# Nanobody mutations against a helix-two turn-helix protein

The target is an integration host factor-like helix-two turn-helix domain-containing protein from Actinomycetota.

Target sequence: MATSDSSIAVDQSRSVAIASAQLLRQEMSRVLAEISAGSLSIIDVLTKNKSHEATNRLYLVKALESVVSIGKIKARRIMADLEITEKRRIESLSSQEREELLKSVKAFV

Starting nanobody, numbered sequentially along the chain: QLQLVESGGGLVQAGGSMRLSCAASRNIDEYGMGWHRQAPGKQRELVAKIGFFSTKYADSVKGRFTISRDNTKNTVYLQMNSLKVEDTAVYYCAALDIDTGEYYWGQGTQVTVSS

Folding the sequences together gives this model.
Amino acid sequence: MATSDSSIAVDQSRSVAIASAQLLRQEMSRVLAEISAGSLSIIDVLTKNKSHEATNRLYLVKALESVVSIGKIKARRIMADLEITEKRRIESLSSQEREELLKSVKAFV
Amino acid sequence: QLQLVESGGGLVQAGGSMRLSCAASRNIDEYGMGWHRQAPGKQRELVAKIGFFSTKYADSVKGRFTISRDNTKNTVYLQMNSLKVEDTAVYYCAALDIDTGEYYWGQGTQVTVSS
């Protein structure tokens, strides 16, 4: 049994996973910056179903907070009204939740 | 940490009115607030909820009950009109903490509607 070879393969697999996680976090930060700049619409973020892992992995509260016309307090109030907690990611939103969020957000943008 | 204290319950004749109050121990500016009730032998059910931009009522109380909030007093109200025997229950105030997904509950206040 080649324990040295197994240890090297595990180390390489772990290094790839760490690098992939770092790239994902960087792209998520870029998406939030685009929302803040107005170059990516929160409406598009909430209506798109999938394709962009970074967008799908965003916490809803962070995406809402990044919209200049909403901000931190209104984002939390929107989520409280819809009973959506802080730990919810965009990808986990149901069709009904997306519909309700879109209706609520349009009042502020 | 957030504490809720209900008041205003008691005995009332069918067709009568009653107003419940829920005092919060701190600022409720970021909480969704609501009233729930539990009748003997039944599960606790939503009666009404009030957010910052919307309200919602159970079908059984629409047109008879009104939820409101006064954020300057950290208080939520439930005005109950045209009461029926079926409205007899313990009424609980609730606050949703979106950070944890947990509800804070009051101790409850008994409402008894006699025919």

All the structures and binding outcomes here come from calculation, and none from experiment.

## Around target residues D81 and E83

We begin with K49Y, in the nanobody's CDR2, and the predicted effect is strongly negative. In the parent sequence, K49 forms a salt bridge with E83, on a target loop. Tyrosine has no positive charge to offer that carboxylate, which may be why the mutant has no reliable binding pose. We keep the lysine.

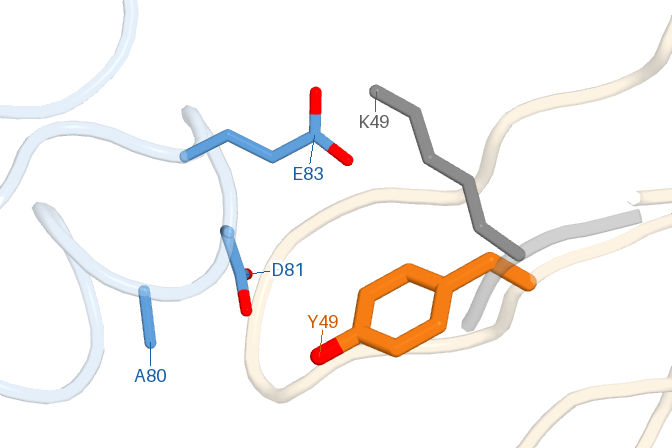
K49Y beside target A80, D81 and E83, with the old side chain in gray, the new one in orange and target residues in blue. Throughout, dashed lines are the polar contacts of just the one model drawn; some don't hold up in repeat predictions, and the text doesn't count them.

Two positions along, G51E is heavily disfavored by the calculation. The glycine only grazes target D81, and with glutamate the nanobody can no longer be placed with confidence. Both extra bulk and a negative charge beside an aspartate are plausible causes.

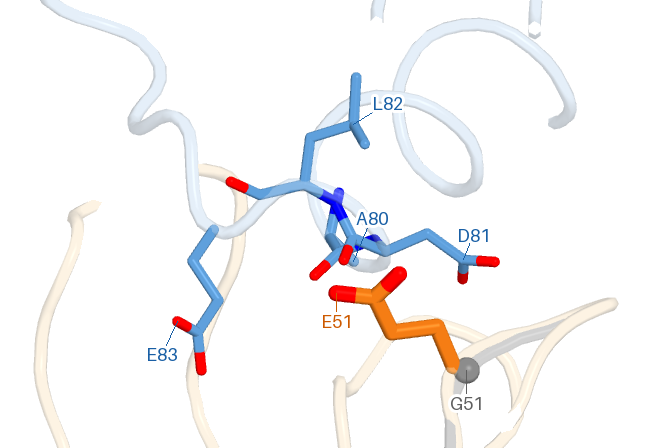
G51E laid onto the parent's pose, with target A80, D81, L82 and E83.

In CDR3, L96V leaves the modelled interaction about as strong as before. Leucine rests against target E83, while the shorter valine finds no steady partner. Elsewhere, target R77 trades a hydrogen bond with the backbone of binder D29 for a salt bridge with binder E30, and binder I98 loses contact with target R76 and M79. The gains and losses may cancel, and the parent sequence stays as it is.

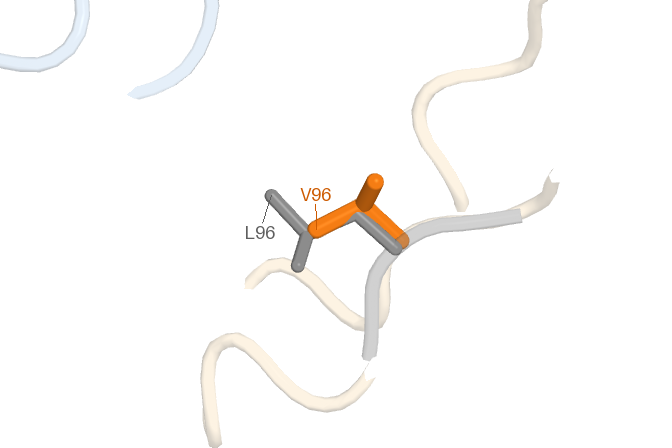
L96V, with the old binder laid onto the new pose and no target residue near enough to draw.

## CDR2 and the target helix

The mutant F53H is predicted to bind far more weakly. Binder F53 lies against target R77, I78 and F108, and its backbone hydrogen-bonds to target D81. Histidine is smaller and more polar, presumably a poor match for this largely nonpolar patch, and no convincing pose emerges.

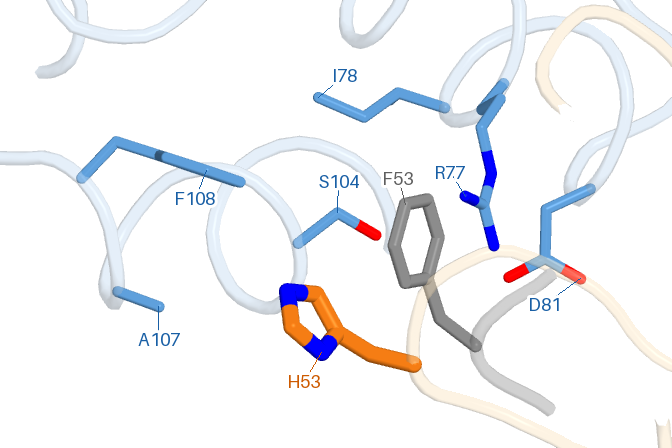
F53H among target R77, I78, D81 and F108.

At the same position, F53L also makes the modelled interaction much weaker, again without a dependable pose. Leucine is hydrophobic, so that property alone appears insufficient. Together, these mutants suggest that the patch needs the broad, nonpolar ring of phenylalanine, which we retain.

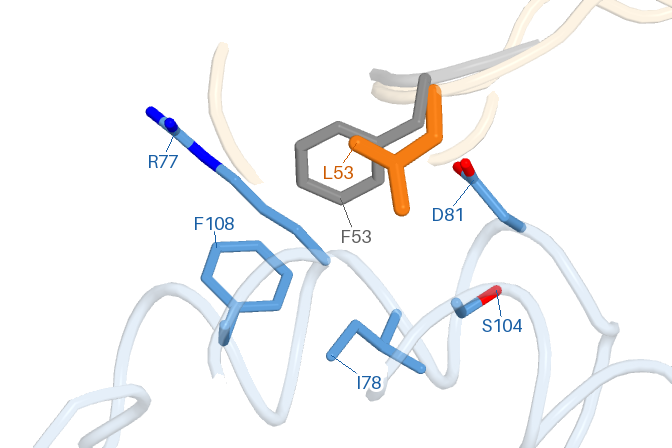
F53L among target R77, I78, D81 and F108.

E30M+G51N, spanning CDR1 and CDR2, is predicted to destabilize the complex severely. In the parent sequence, E30 makes only glancing contact with target I73, R76 and A80, as G51 does with target D81. The mutant's placement is too uncertain to read contacts from. Crowding at position 51 would fit what we see with glutamate, but we cannot separate the two mutations, and neither is kept.

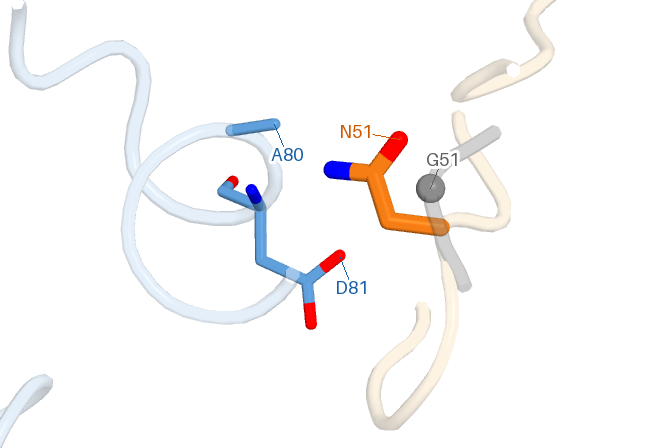
The G51N mutation of E30M+G51N, near target A80 and D81.

Next comes S54L in CDR2, and the calculation favors it. Serine hydrogen-bonds to target D81 through both its backbone and its side chain. Leucine keeps the backbone bond and replaces the other with packing against the same aspartate.

Other contacts shift too. Binder E30 gains a salt bridge to target R77, binder K49 a hydrogen bond to the backbone of target D81, and binder F53 a contact with target K74. Meanwhile, binder D29 loses its bond to target R77, and binder I98 loses its packing with target R76 and its backbone bond to target E86. A closer fit of CDR2 may outweigh those losses. S54L enters the parent sequence.

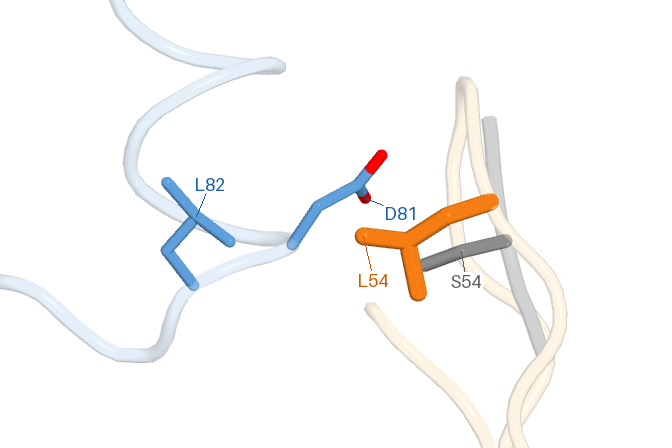
S54L beside target D81 and L82.

On this new parent, G51R has a large negative predicted effect. We might expect arginine to suit target D81 and E83, yet the glycine's light touch on D81 gives way to a complex with no well-defined pose. Since both charges fare poorly here, size looks like the likelier problem.

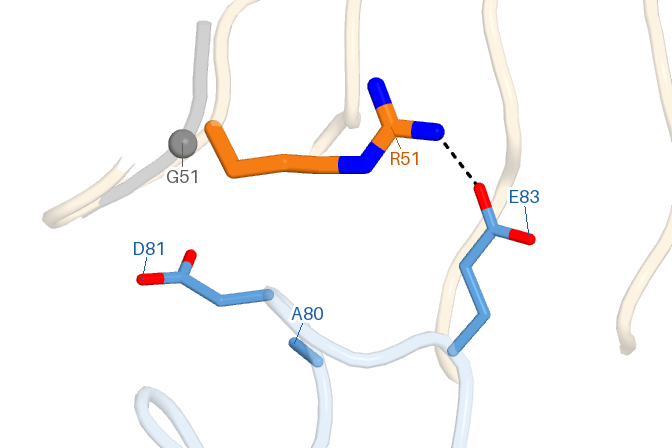
G51R near target A80, D81 and E83.

With G51Y, the nanobody is likewise predicted to bind much more weakly. Tyrosine puts a large, uncharged ring where glycine just reaches target D81, and no trustworthy pose results. This again suggests a lack of room, and glycine stays.

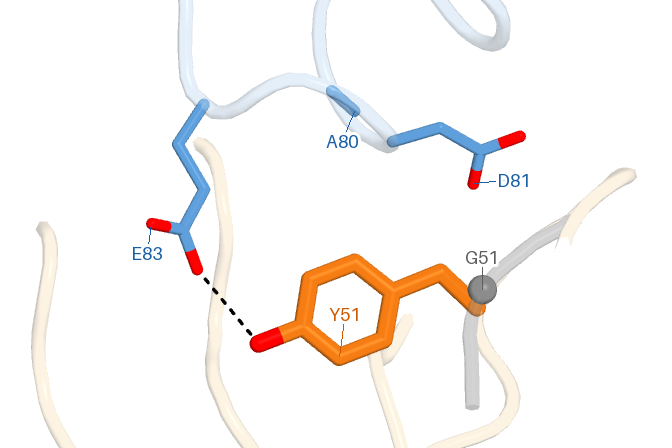
G51Y near target A80, D81 and E83.

The CDR2 mutant F52H+K56R is strongly disfavored. Binder F52 packs against target R77 and D81 and bonds to D81 through its backbone, whereas binder K56 merely brushes target E100. The mutant cannot be positioned reliably. Losing the phenyl ring is the more obvious suspect, although neither mutation is tested alone, and we drop both.

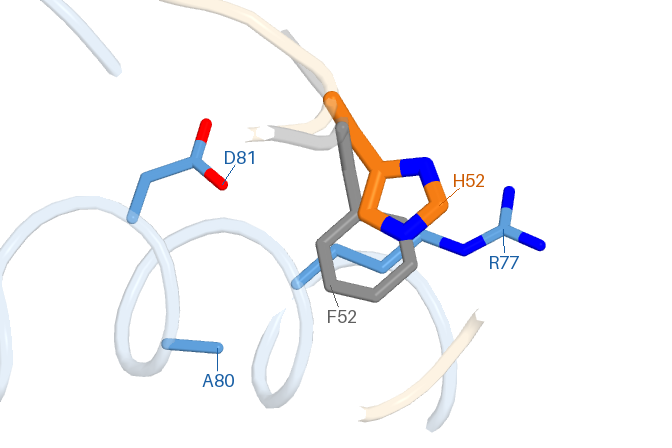
The F52H mutation of F52H+K56R, with target R77, A80 and D81.

## Around target A80 and the adjoining loop

Back in CDR3, I98V is essentially neutral in the calculation. In the current parent sequence, isoleucine packs against target A80, and valine does the same. The extra carbon seems to contribute little, but removing it brings no clear gain, so the mutation is not carried forward.

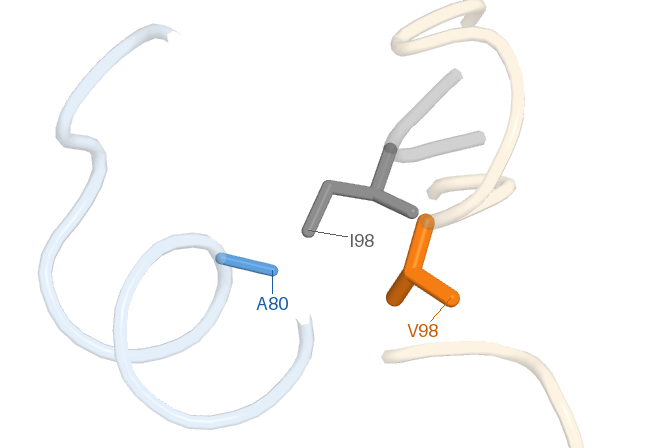
I98V beside target A80, with the old binder laid onto the new pose.

G32V, in CDR1, is predicted to stabilize the complex. Glycine has no steady contact with the target, while valine reaches target A80. Its branched hydrocarbon side chain suits the alanine's methyl group and probably fills an empty space. G32V joins S54L in the parent sequence.

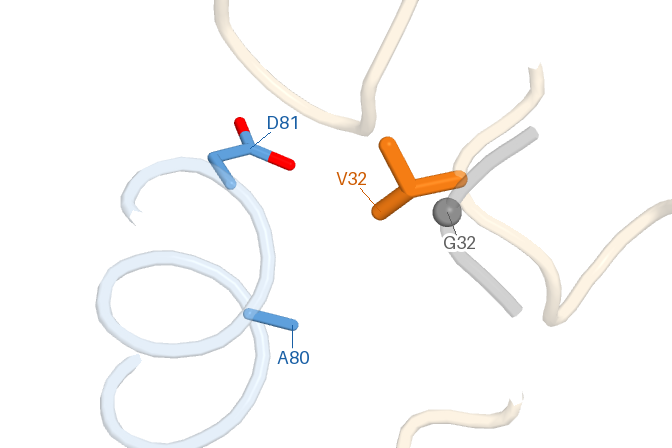
G32V beside target A80 and D81.

With F52D, the modelled interaction gets far weaker. The ring that lies across target R77 and D81 is gone, and the calculation settles on no credible pose. Aspartate could in principle pair with that arginine, but it offers much less packing surface and may be repelled by D81. We keep F52.

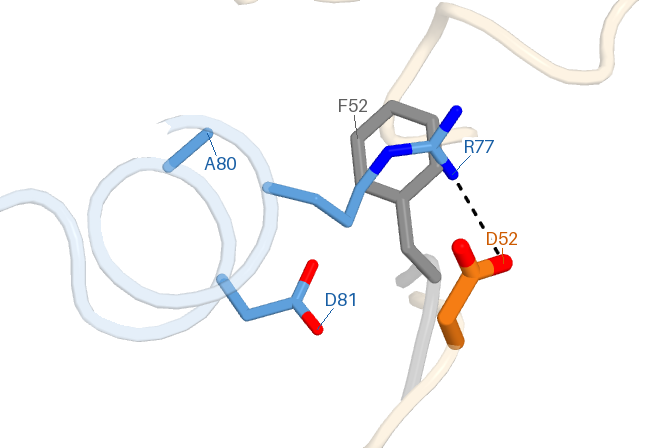
F52D with target R77, A80 and D81.

Now take G51A, whose predicted effect is sharply negative. This time we have a pose to inspect. Alanine packs against target D81, which glycine only skims, but the backbone bond from binder L54 to D81 disappears, as does the hydrogen bond from binder Y103 to target E83. Even a methyl group seems enough to push the surfaces out of register, so G51 remains. Notice the contrast with position 32: one glycine apparently leaves a gap, while the other permits a close approach.

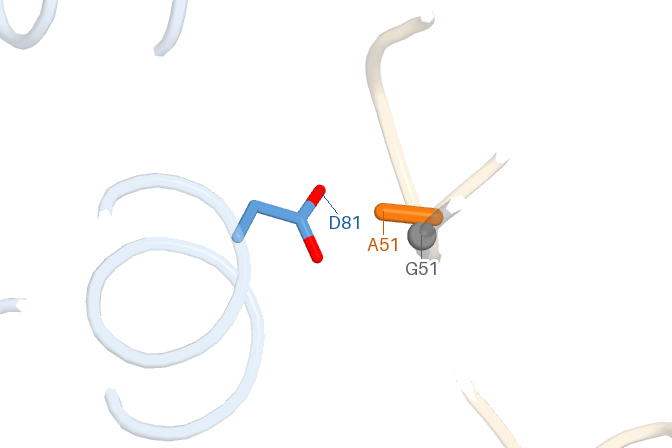
G51A beside target D81.

The CDR3 mutant L96Y+I98W is predicted to bind more tightly. In this parent, L96 is only in marginal contact with target A80 and E83, and tyrosine now packs against E83. I98 rests on target A80 alone, whereas tryptophan spreads over target R76, M79, A80, T85 and E86 and hydrogen-bonds to the backbone of target I84. Binder F52 also gains contact with target A80.

An indole ring offers both a wide face and a hydrogen-bond donor, which plausibly suits this junction of helix and loop. Still, the mutations arrive together, so the credit belongs to the pair, and both enter the parent sequence.

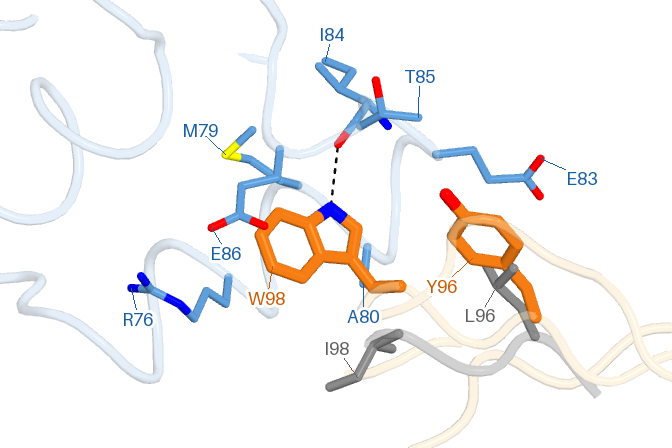
L96Y+I98W with target R76, M79, A80, E83, I84, T85 and E86.

F52D+Y96H is predicted to destabilize the complex greatly. It removes the F52 ring from target R77, A80 and D81 and shrinks the ring lying on target E83, leaving no reliable pose. F52D alone is already heavily disfavored in the previous parent and could explain this result, so we learn little about Y96H. Neither is adopted.

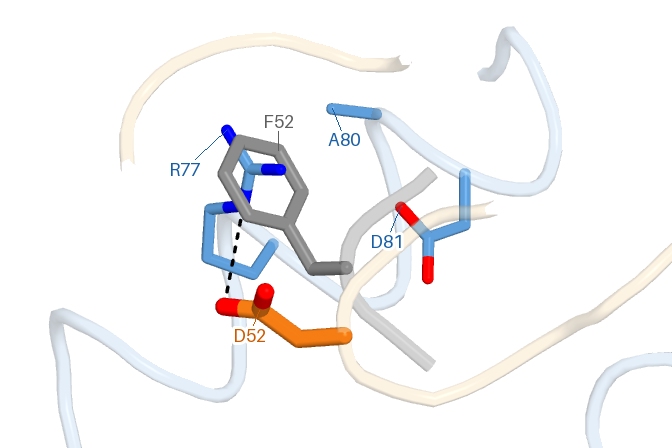
The F52D mutation of F52D+Y96H, with target R77, A80 and D81.

## The interface as a whole

The best design of the series is G32V+S54L+L96Y+I98W. It is predicted to bind far more tightly than the starting nanobody, and its interface is modelled with confidence.

Final sequence: QLQLVESGGGLVQAGGSMRLSCAASRNIDEYVMGWHRQAPGKQRELVAKIGFFLTKYADSVKGRFTISRDNTKNTVYLQMNSLKVEDTAVYYCAAYDWDTGEYYWGQGTQVTVSS

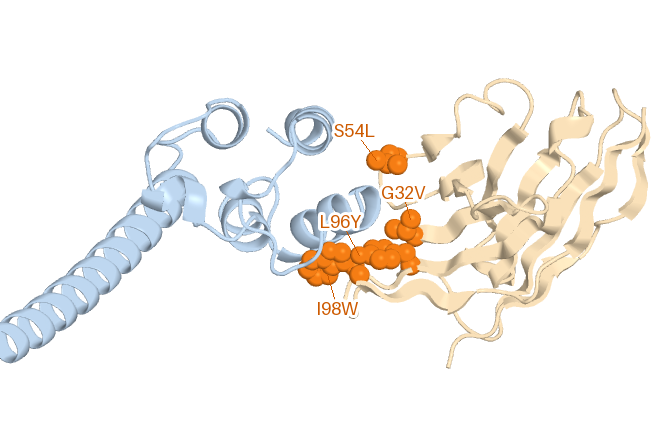
The whole final complex, with the target in pale blue, the binder in pale orange and the side chains that differ from the start as orange spheres.

So what does this target want from a binder? The predictions favor a CDR2 whose backbone at positions 52 to 54 hydrogen-bonds to target D81, with phenylalanines at 52 and 53 against the helix and leucine at 54. They favor a small hydrophobic side chain, valine, at binder position 32 against target A80, and the aromatic pair Y96 and W98 over the end of the helix and the adjoining loop. Polar partners complete the modelled interface: binder K49 and Y103 meet target E83, and binder E30 meets target R77.

The calculations argue against exchanging binder K49 for tyrosine, and against replacing either phenylalanine with a smaller or more polar residue. They also favor leaving binder position 51 as glycine, since every mutant with a side chain there, even alanine, is strongly disfavored.